# A nanobody against a Stenotrophomonas acetyltransferase

The target was a GCN5 family acetyltransferase from Stenotrophomonas.

Target sequence: MANQEGIALAPAEPEDVEQLCTSLQRFNRPFVGEAQESEVRIVARDAQGALLGGILADVALGWLEIHVLWVEPGLRSTGLGSALLEACERRARELGAHSARLDTFDWQAEPFYACHGYAVFARLGDYPPGHERVFMSKRLV

Starting nanobody: EVQLVESGGGVVQPGGSLRLSCVASRITSSIPFMAWYRQTPGNQRDWLATIVSEELIAYADSVKGRFTVSRDNAKNTVYLQMNSLRPEDTALYYCRDALRDYWGQGTLVTVSS

Co-folded model of the target and the binder:
Amino acid sequence: MANQEGIALAPAEPEDVEQLCTSLQRFNRPFVGEAQESEVRIVARDAQGALLGGILADVALGWLEIHVLWVEPGLRSTGLGSALLEACERRARELGAHSARLDTFDWQAEPFYACHGYAVFARLGDYPPGHERVFMSKRLV
Amino acid sequence: EVQLVESGGGVVQPGGSLRLSCVASRITSSIPFMAWYRQTPGNQRDWLATIVSEELIAYADSVKGRFTVSRDNAKNTVYLQMNSLRPEDTALYYCRDALRDYWGQGTLVTVSS
């Protein structure tokens, strides 16, 4: 219900969400133009088609963002993760990325990415409680 | 059962080059997933380079830019070209079939003046 000043707070309707997104996109257009997002999805399979590992990422606004890097546990320390990461970075450069970023949890792969030239730029504590979420980046060019 | 035989090791001066070979005695294979490692006395084997395909190749930082892995499928052979060798590259060098976890016996590289 509006107060005496005519301003009301209400839950957003689907039309409001669309309008807010459109307004933000219009505001951003002079800075980013027609933003394009390119996917990078690379997998390794054995001769029987079984998935050995893979990397899922996107390139947008000159940045590679890595979402998933997975290698079957029995193939860790074989260099497959490194090969997937390097192939992904190479493709990202072809797609116009000058830099890469990711986030990972403290129980996952921070040392692996550090060995590949990624540096921590932020950590969020208690994310989840008792753990950290680690944000890393690397210049690709 | 795959048998892997490394060769091409030897004594070389700092700044020199060597080309190691790893011959696989296997008639048919799926996609070869081959890797190179080295071992110094008293230490575990260190990973150096991996070739899964022409588009999936990786190197350890310690050798990147100096070592190149390649393969000749017609000869069932994987190569490690080692350039700009340093005394700290002195080690026993192994190839590995990473999918089947077979190792060669190793070839010794000594870098000394």
């Amino acid at each position: 219900m509006a107060n005496q000043e005519g301003i009301a707070l209400a839950p957003a309707e689907p039309e409001d969400v669309e309008q807010l997104c459109t307004s933000l996109q219009r505001f951003n257009r002079p800075f980013v133009g027609e933003a394009q997002e390119s996917e990078v999805r690379i997998v390794a399979r054995d001769a029987q088609g079984a998935l050995l590992g893979g990397i899922l990422a996107d390139v947008a606004l000159g940045w590679l963002e890595i979402h998933v890097l997975w290698v079957e546990p029995g193939l860790r320390s074989t260099g497959l993760g490194s090969a997937l990461l390097e192939a992904c970075e190479r493709r990202a450069r072809e797609l116009g990325a000058h830099s890469a970023r990711l986030d990972t949890f403290d129980w996952q792969a921070e040392p692996f990415y550090a060995c590949h030239g990624y540096a921590v730029f932020a950590r969020l504590g208690d994310y989840p409680p008792g753990h950290e979420r680690v944000f890393m980046s690397k210049r690709l060019v | 059962e795959v048998q892997l035989v490394e060769s091409g090791g030897g004594v070389v001066q700092p700044g020199g080059s060597l080309r190691l070979s790893c011959v696989a005695s296997r008639i048919t294979s799926s996609i070869p997933f081959m890797a190179w490692y080295r071992q110094t006395p008293g230490n575990q084997r260190d990973w150096l380079a991996t070739i899964v395909s022409e588009e999936l190749i990786a190197y350890a930082d310690s050798v990147k830019g100096r070592f190149t892995v390649s393969r000749d499928n017609a000869k069932n052979t994987v190569y490690l070209q080692m350039n700009s060798l340093r005394p700290e590259d002195t080690a026993l060098y192994y190839c590995r079939d990473a999918l089947r976890d077979y190792w060669g016996q190793g070839t010794l590289v000594t870098v000394s003046s």

Every structure and change in binding described here was predicted, not measured.

## CDR contacts with the target's leucines

Round 1 made F33Y, L56F and Y59W in the nanobody (numbered sequentially), and predicted binding was far weaker. Phe33 had rested on target Thr78 and Leu80, and Leu56 on target Ala83 and Leu84, while Tyr59 had grazed target Glu86. All three side chains grew, so crowding was plausible, but the variant could not be placed reliably on the target.

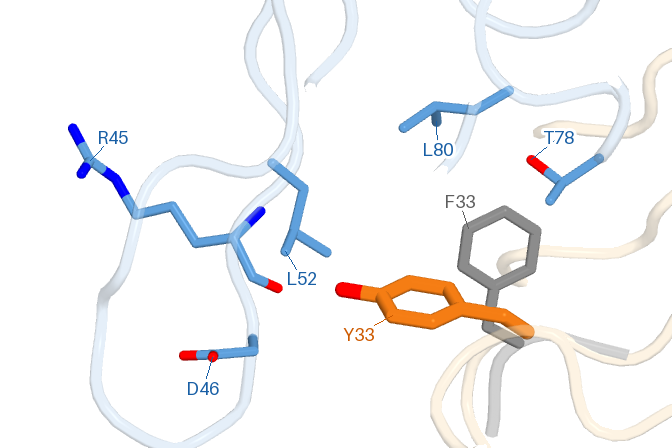
F33Y, overlaid on the earlier pose near target Thr78 and Leu80, with the old side chain gray, the new one orange and target residues blue. The close-ups each come from a single predicted structure, whose polar contacts are dashed; the text counts only contacts that most of the models share.

Round 2 tried L99Y alone on the starting design, and computed binding went down sharply. Leu99 in CDR3 had lain against target Leu52 and Leu75. No dependable binding geometry remained, suggesting that this hydrophobic patch suited leucine better than a rigid ring tipped with a hydroxyl.

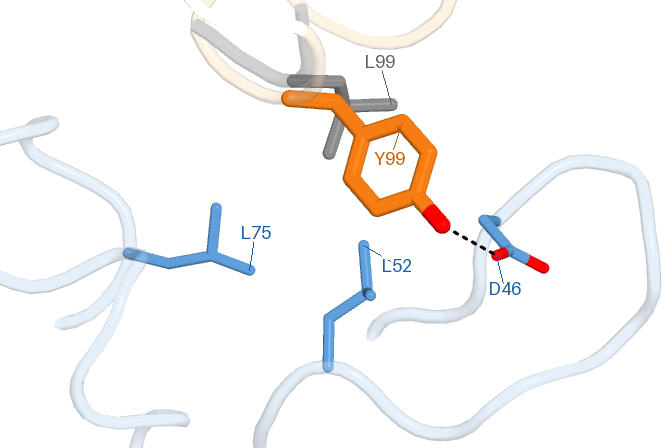
L99Y beside target Asp46, Leu52 and Leu75.

Round 3 combined S30A, E55R and L56Y, and predicted affinity was much lower, with no convincing complex. Ser30 had only brushed target Ala47, while the backbone of Glu55 had hydrogen-bonded to target Arg90. The new arginine may have repelled that positive charge, or Tyr56 may have crowded the target helix. The starting design remained the current lead.

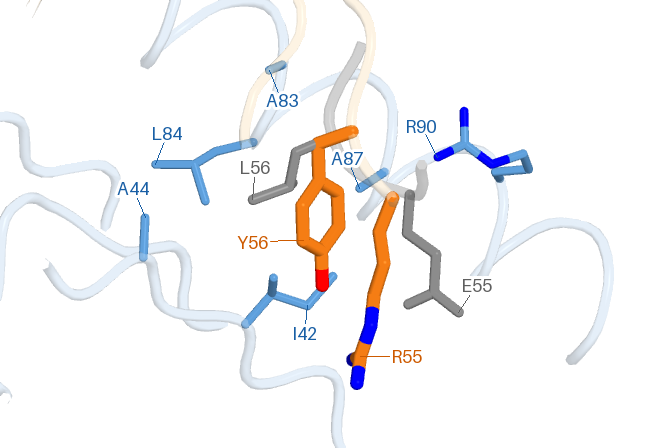
L56Y and E55R, overlaid on the earlier pose near target Ala83, Leu84 and Arg90.

## Around target Thr78 and the adjoining helix

Round 4 introduced A35P, and the modelled interface improved greatly. Ala35 had scarcely reached target Thr78, whereas Pro35 packed against it. Nanobody Trp47 also gained a hydrogen bond to that threonine's backbone, and nanobody Pro32 settled onto target Asp46 and Leu52. Proline adds a little nonpolar bulk and restricts the backbone, either of which may have helped seat the target loop. This variant became the current lead.

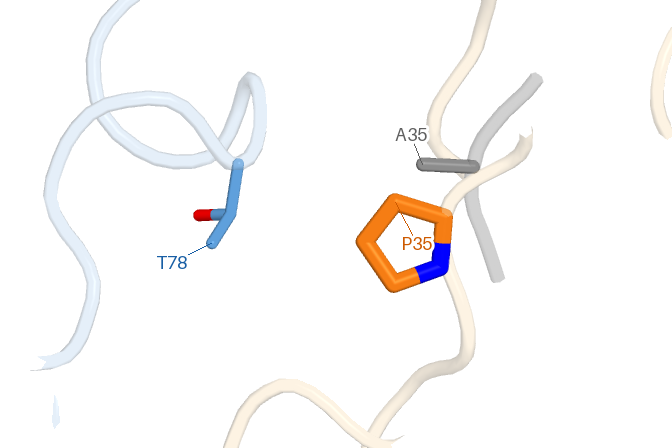
A35P beside target Thr78.

Round 5 added S29A, A58Y and R96S, and the variant was predicted to bind far more weakly. Ala58 had fitted against target Ser82 and Ala83, while Ser29 and Arg96 had made only glancing contacts with target loops. A tyrosine may not have fitted so close to the helix, but without a reliable complex the cause stayed open.

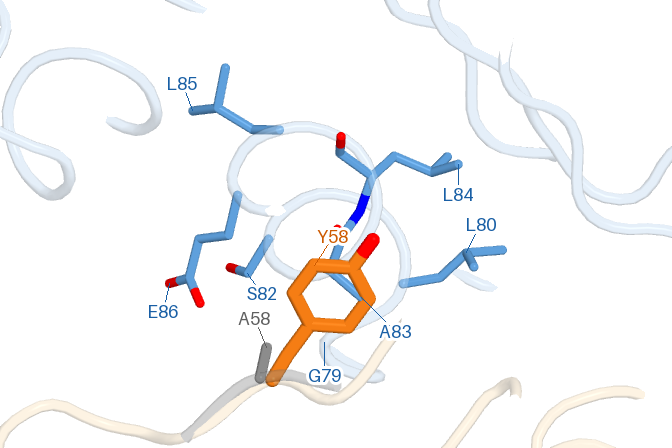
A58Y, overlaid on the earlier pose near target Ser82, Ala83 and Glu86.

With S29A, P32L and R96Q in round 6, computed binding went down. Leu32 lost proline's packing on target Asp46 and Leu52, Ala29 made no lasting contact, and Gln96 merely skimmed target Thr78. Nanobody Ile31 gained contacts with target Asp46 and Ala47, and Phe33 with target Leu75, suggesting that CDR1 had rearranged without recovering what it lost.

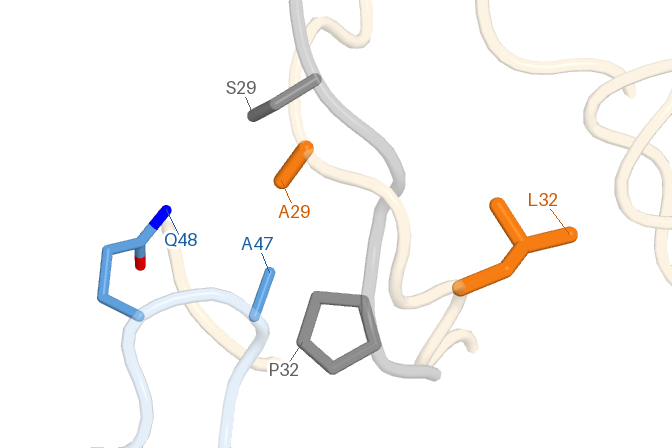
P32L and S29A near target Ala47 and Gln48, with the old binder overlaid on the new pose.

Round 7 tested L56F alone, and predicted affinity was lower. Leucine had packed on target Ala83 and Leu84, but the ring reached target Ile42 and Ala87 instead. Meanwhile, nanobody Pro32 lost its hold on target Asp46 and Leu52. Though still hydrophobic, the larger side chain apparently disturbed the fit well beyond its own site.

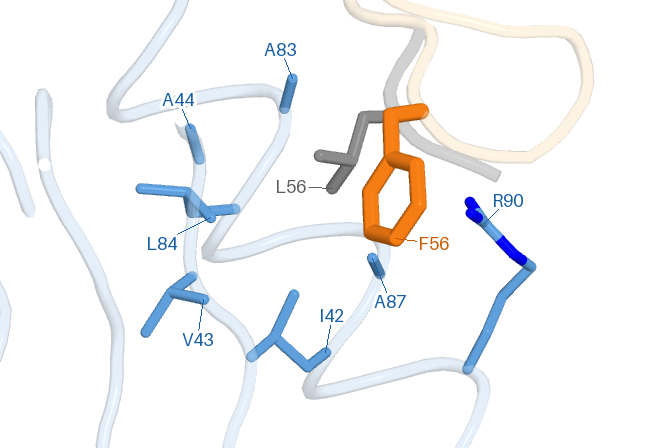
L56F among target Ile42, Ala83, Leu84 and Ala87.

Round 8 made P35T, and the modelled interface deteriorated severely. Pro35 had pressed on target Thr78, and with threonine no credible binding mode emerged. The two residues are similar in size, so proline's nonpolar ring or its backbone constraint probably mattered more than bulk alone.

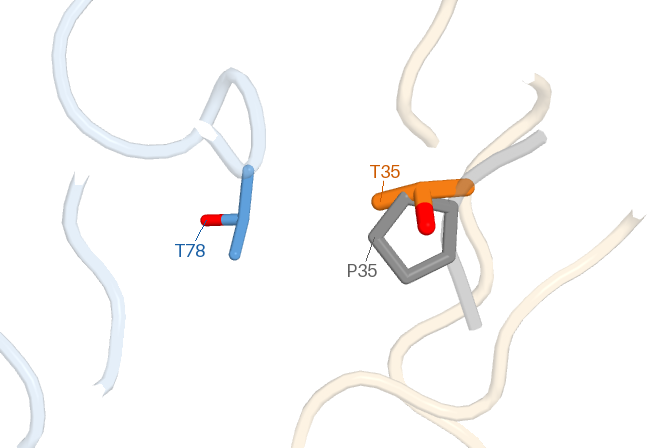
P35T beside target Thr78.

Round 9 brought L56Q, R96T and L99M, and predicted binding was far weaker, leaving the nanobody's placement uncertain. In the current lead, Arg96 and Leu99 touched the target only lightly, while Leu56 covered target Ala83 and Leu84. Burying a polar amide on that nonpolar surface could have been costly, although this mutation was not isolated.

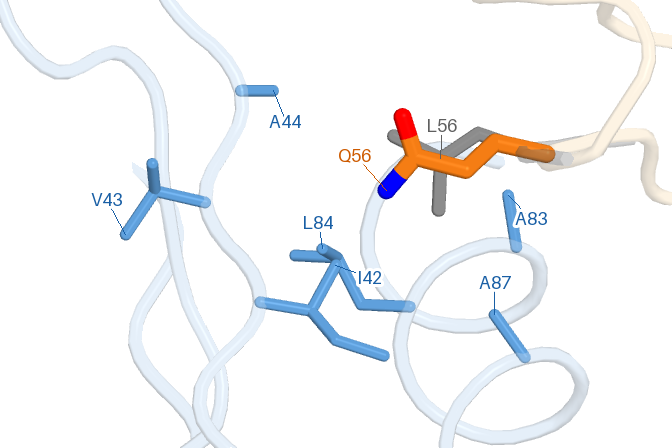
L56Q, overlaid on the earlier pose near target Ala44, Ala83 and Leu84.

After P32R, L56V and I57W in round 10, predicted affinity was lower. Val56 kept leucine's partners, Trp57 packed on target Arg90 and hydrogen-bonded to it through its own backbone, and Phe33 picked up target Leu75. Arg32, however, traded proline's packing for a faint touch on target Ala47. That loss, or valine's shorter reach, may have outweighed the added contacts.

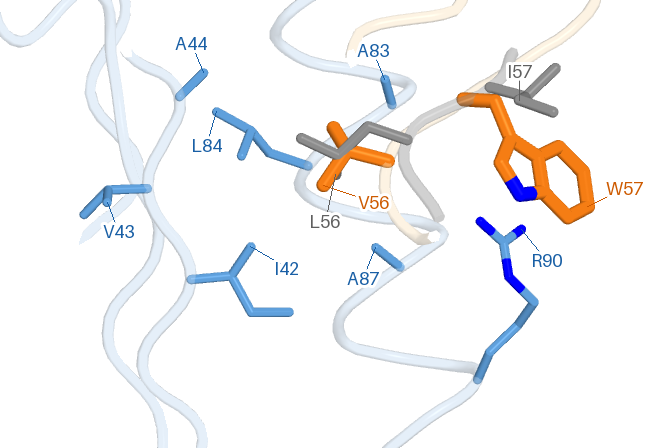
L56V and I57W near target Ala83, Leu84 and Arg90.

Round 11 combined P35R, T50H and I57F, and computed binding fell steeply, with no trustworthy complex. Ile57 had been peripheral, but Pro35 had packed on target Thr78, and Thr50 had hydrogen-bonded to that residue's backbone while lying against target Gly79. Arginine and histidine were probably too large for such a close approach. The A35P design remained the current lead.

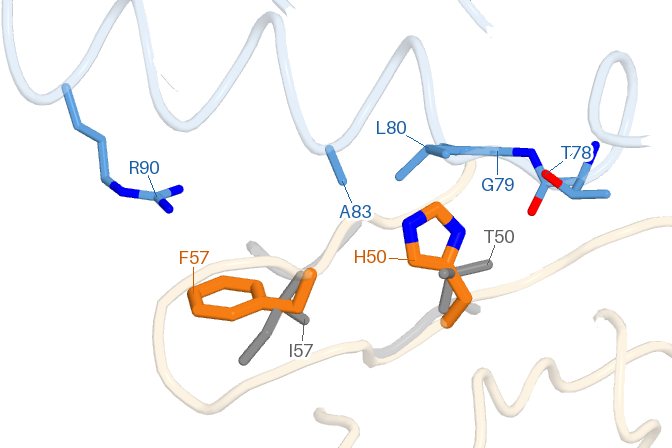
T50H and I57F near target Thr78, Gly79, Ala83 and Arg90.

## The target's Ala44 to Leu52 segment and its neighbours

Round 12 made S29D, F33L and V52M, and the variant was predicted to bind more tightly. Asp29 hydrogen-bonded to target Gln48, which serine had hardly reached. Leu33 kept the contact with target Thr78 but exchanged target Leu80 for Leu75, and the longer Met52 packed on target Ala44, which valine had only grazed. Nanobody Pro32 no longer packed on target Leu52. Better reach and fit plausibly explained the gain, though no single mutation could be credited. All three joined Pro35 in the current lead.

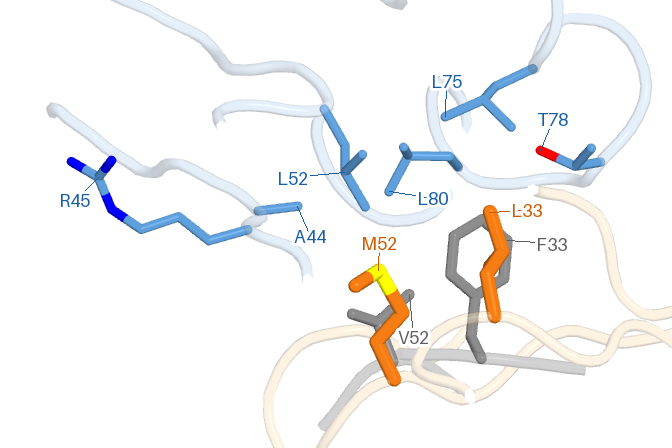
F33L and V52M among target Ala44, Leu75, Thr78 and Leu80.

Round 13 tried P32F, T50A and I57T, and predicted binding was much weaker. Pro32 had rested on target Asp46, while Ile57 had little contact to lose. Alanine removed the hydroxyl of Thr50, its likely link to the backbone of target Thr78. That loss or a reshaped CDR1 could have been responsible, but the complex was too uncertain to tell.

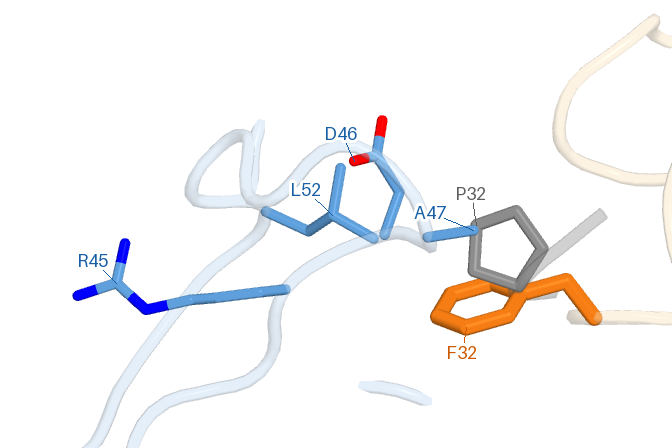
P32F near target Asp46, Ala47 and Leu52.

With S30D, A58R and L99Y in round 14, the modelled interface deteriorated greatly and no clear orientation survived. Ser30 had been marginal, but Ala58 had sat against target Ser82 and Ala83, probably with little room for arginine. L99Y again replaced the contact with target Leu52 and Leu75 and, judging from round 2, might have been enough alone.

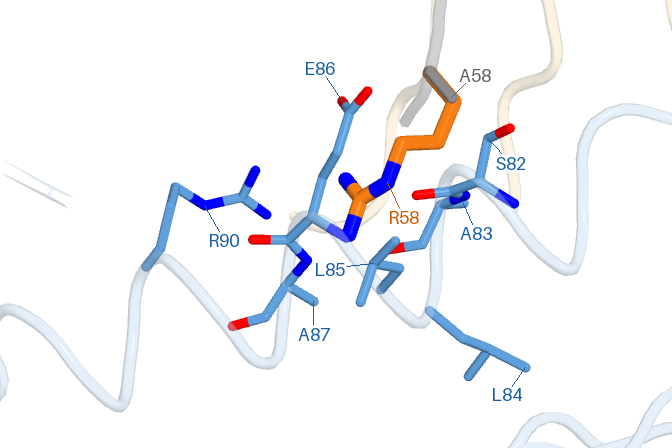
A58R, overlaid on the earlier pose near target Ser82, Ala83 and Glu86.

Round 15 introduced S30I, L33S and L99W, and predicted affinity was far lower. Ser30 had only skirted target Ala47, whereas Leu33 and Leu99 had both packed on target Leu75. Making one leucine small and polar and the other bulky may have broken up this hydrophobic cluster, though no reliable structure showed it.

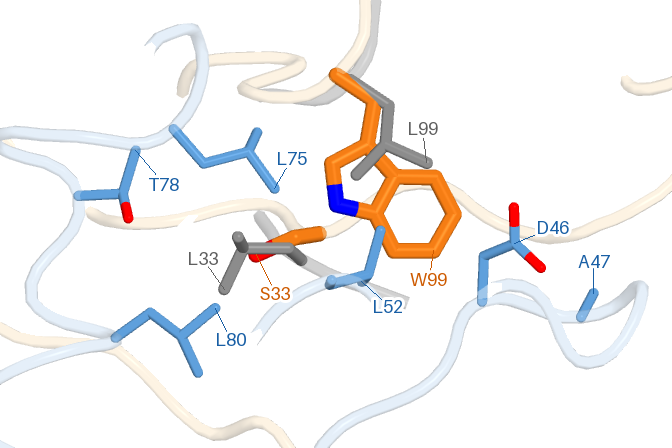
L99W and L33S, overlaid on the earlier pose near target Leu52, Leu75 and Thr78.

Round 16 made P35A, L56W and L99I, and computed binding dropped sharply, without a settled complex. Ala35 undid the favorable mutation at target Thr78, and Trp56 put a large ring where leucine had fitted target Ala44, Ala83 and Leu84. Ile99 changed the branching of the side chain that had met target Leu52 and Leu75. Any of these could have contributed, and none was kept.

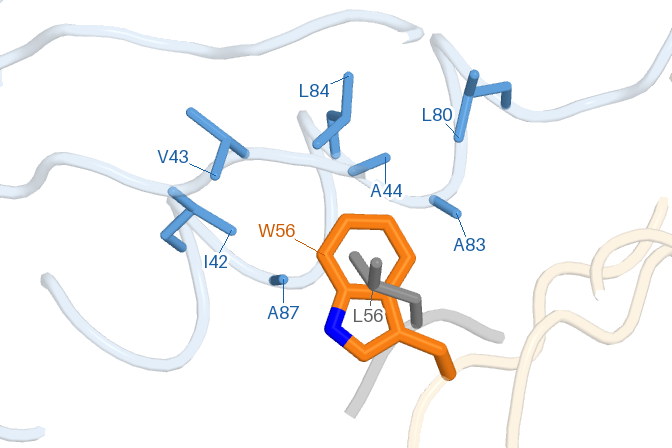
L56W among target Ala44, Ala83 and Leu84.

## The interface as a whole

The best design came from round 12 and carried S29D, F33L, A35P and V52M. Its predicted binding was far stronger than the starting nanobody's, and its interface was modelled with moderate confidence.

Final nanobody: EVQLVESGGGVVQPGGSLRLSCVASRITDSIPLMPWYRQTPGNQRDWLATIMSEELIAYADSVKGRFTVSRDNAKNTVYLQMNSLRPEDTALYYCRDALRDYWGQGTLVTVSS

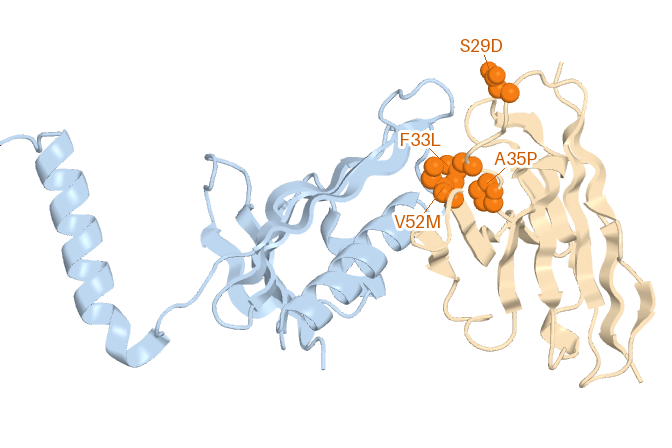
The final complex, with the target pale blue, the nanobody pale orange and the side chains changed from the start as orange spheres.

The predictions favored a close fit around the target's Ser77 to Gly79 loop, with nanobody Pro35 against target Thr78 and nanobody Tyr37, Trp47 and Thr50 hydrogen-bonding to the loop's backbone. Around this, they favored nonaromatic hydrophobic side chains: Leu33 and Leu99 on target Leu75, Met52 on target Ala44, and Leu56 and the small Ala58 along the helix. At the edges, the best model kept Pro32 on target Asp46, a hydrogen bond from Asp29 to target Gln48, another from the Glu55 backbone to target Arg90, and a salt bridge from Lys64 to target Glu86.

Single mutations argued against threonine at nanobody position 35, phenylalanine at 56 and tyrosine at 99. Less directly, through combined mutations, the predictions favored keeping Pro32 and Thr50 and avoiding bulk at position 58.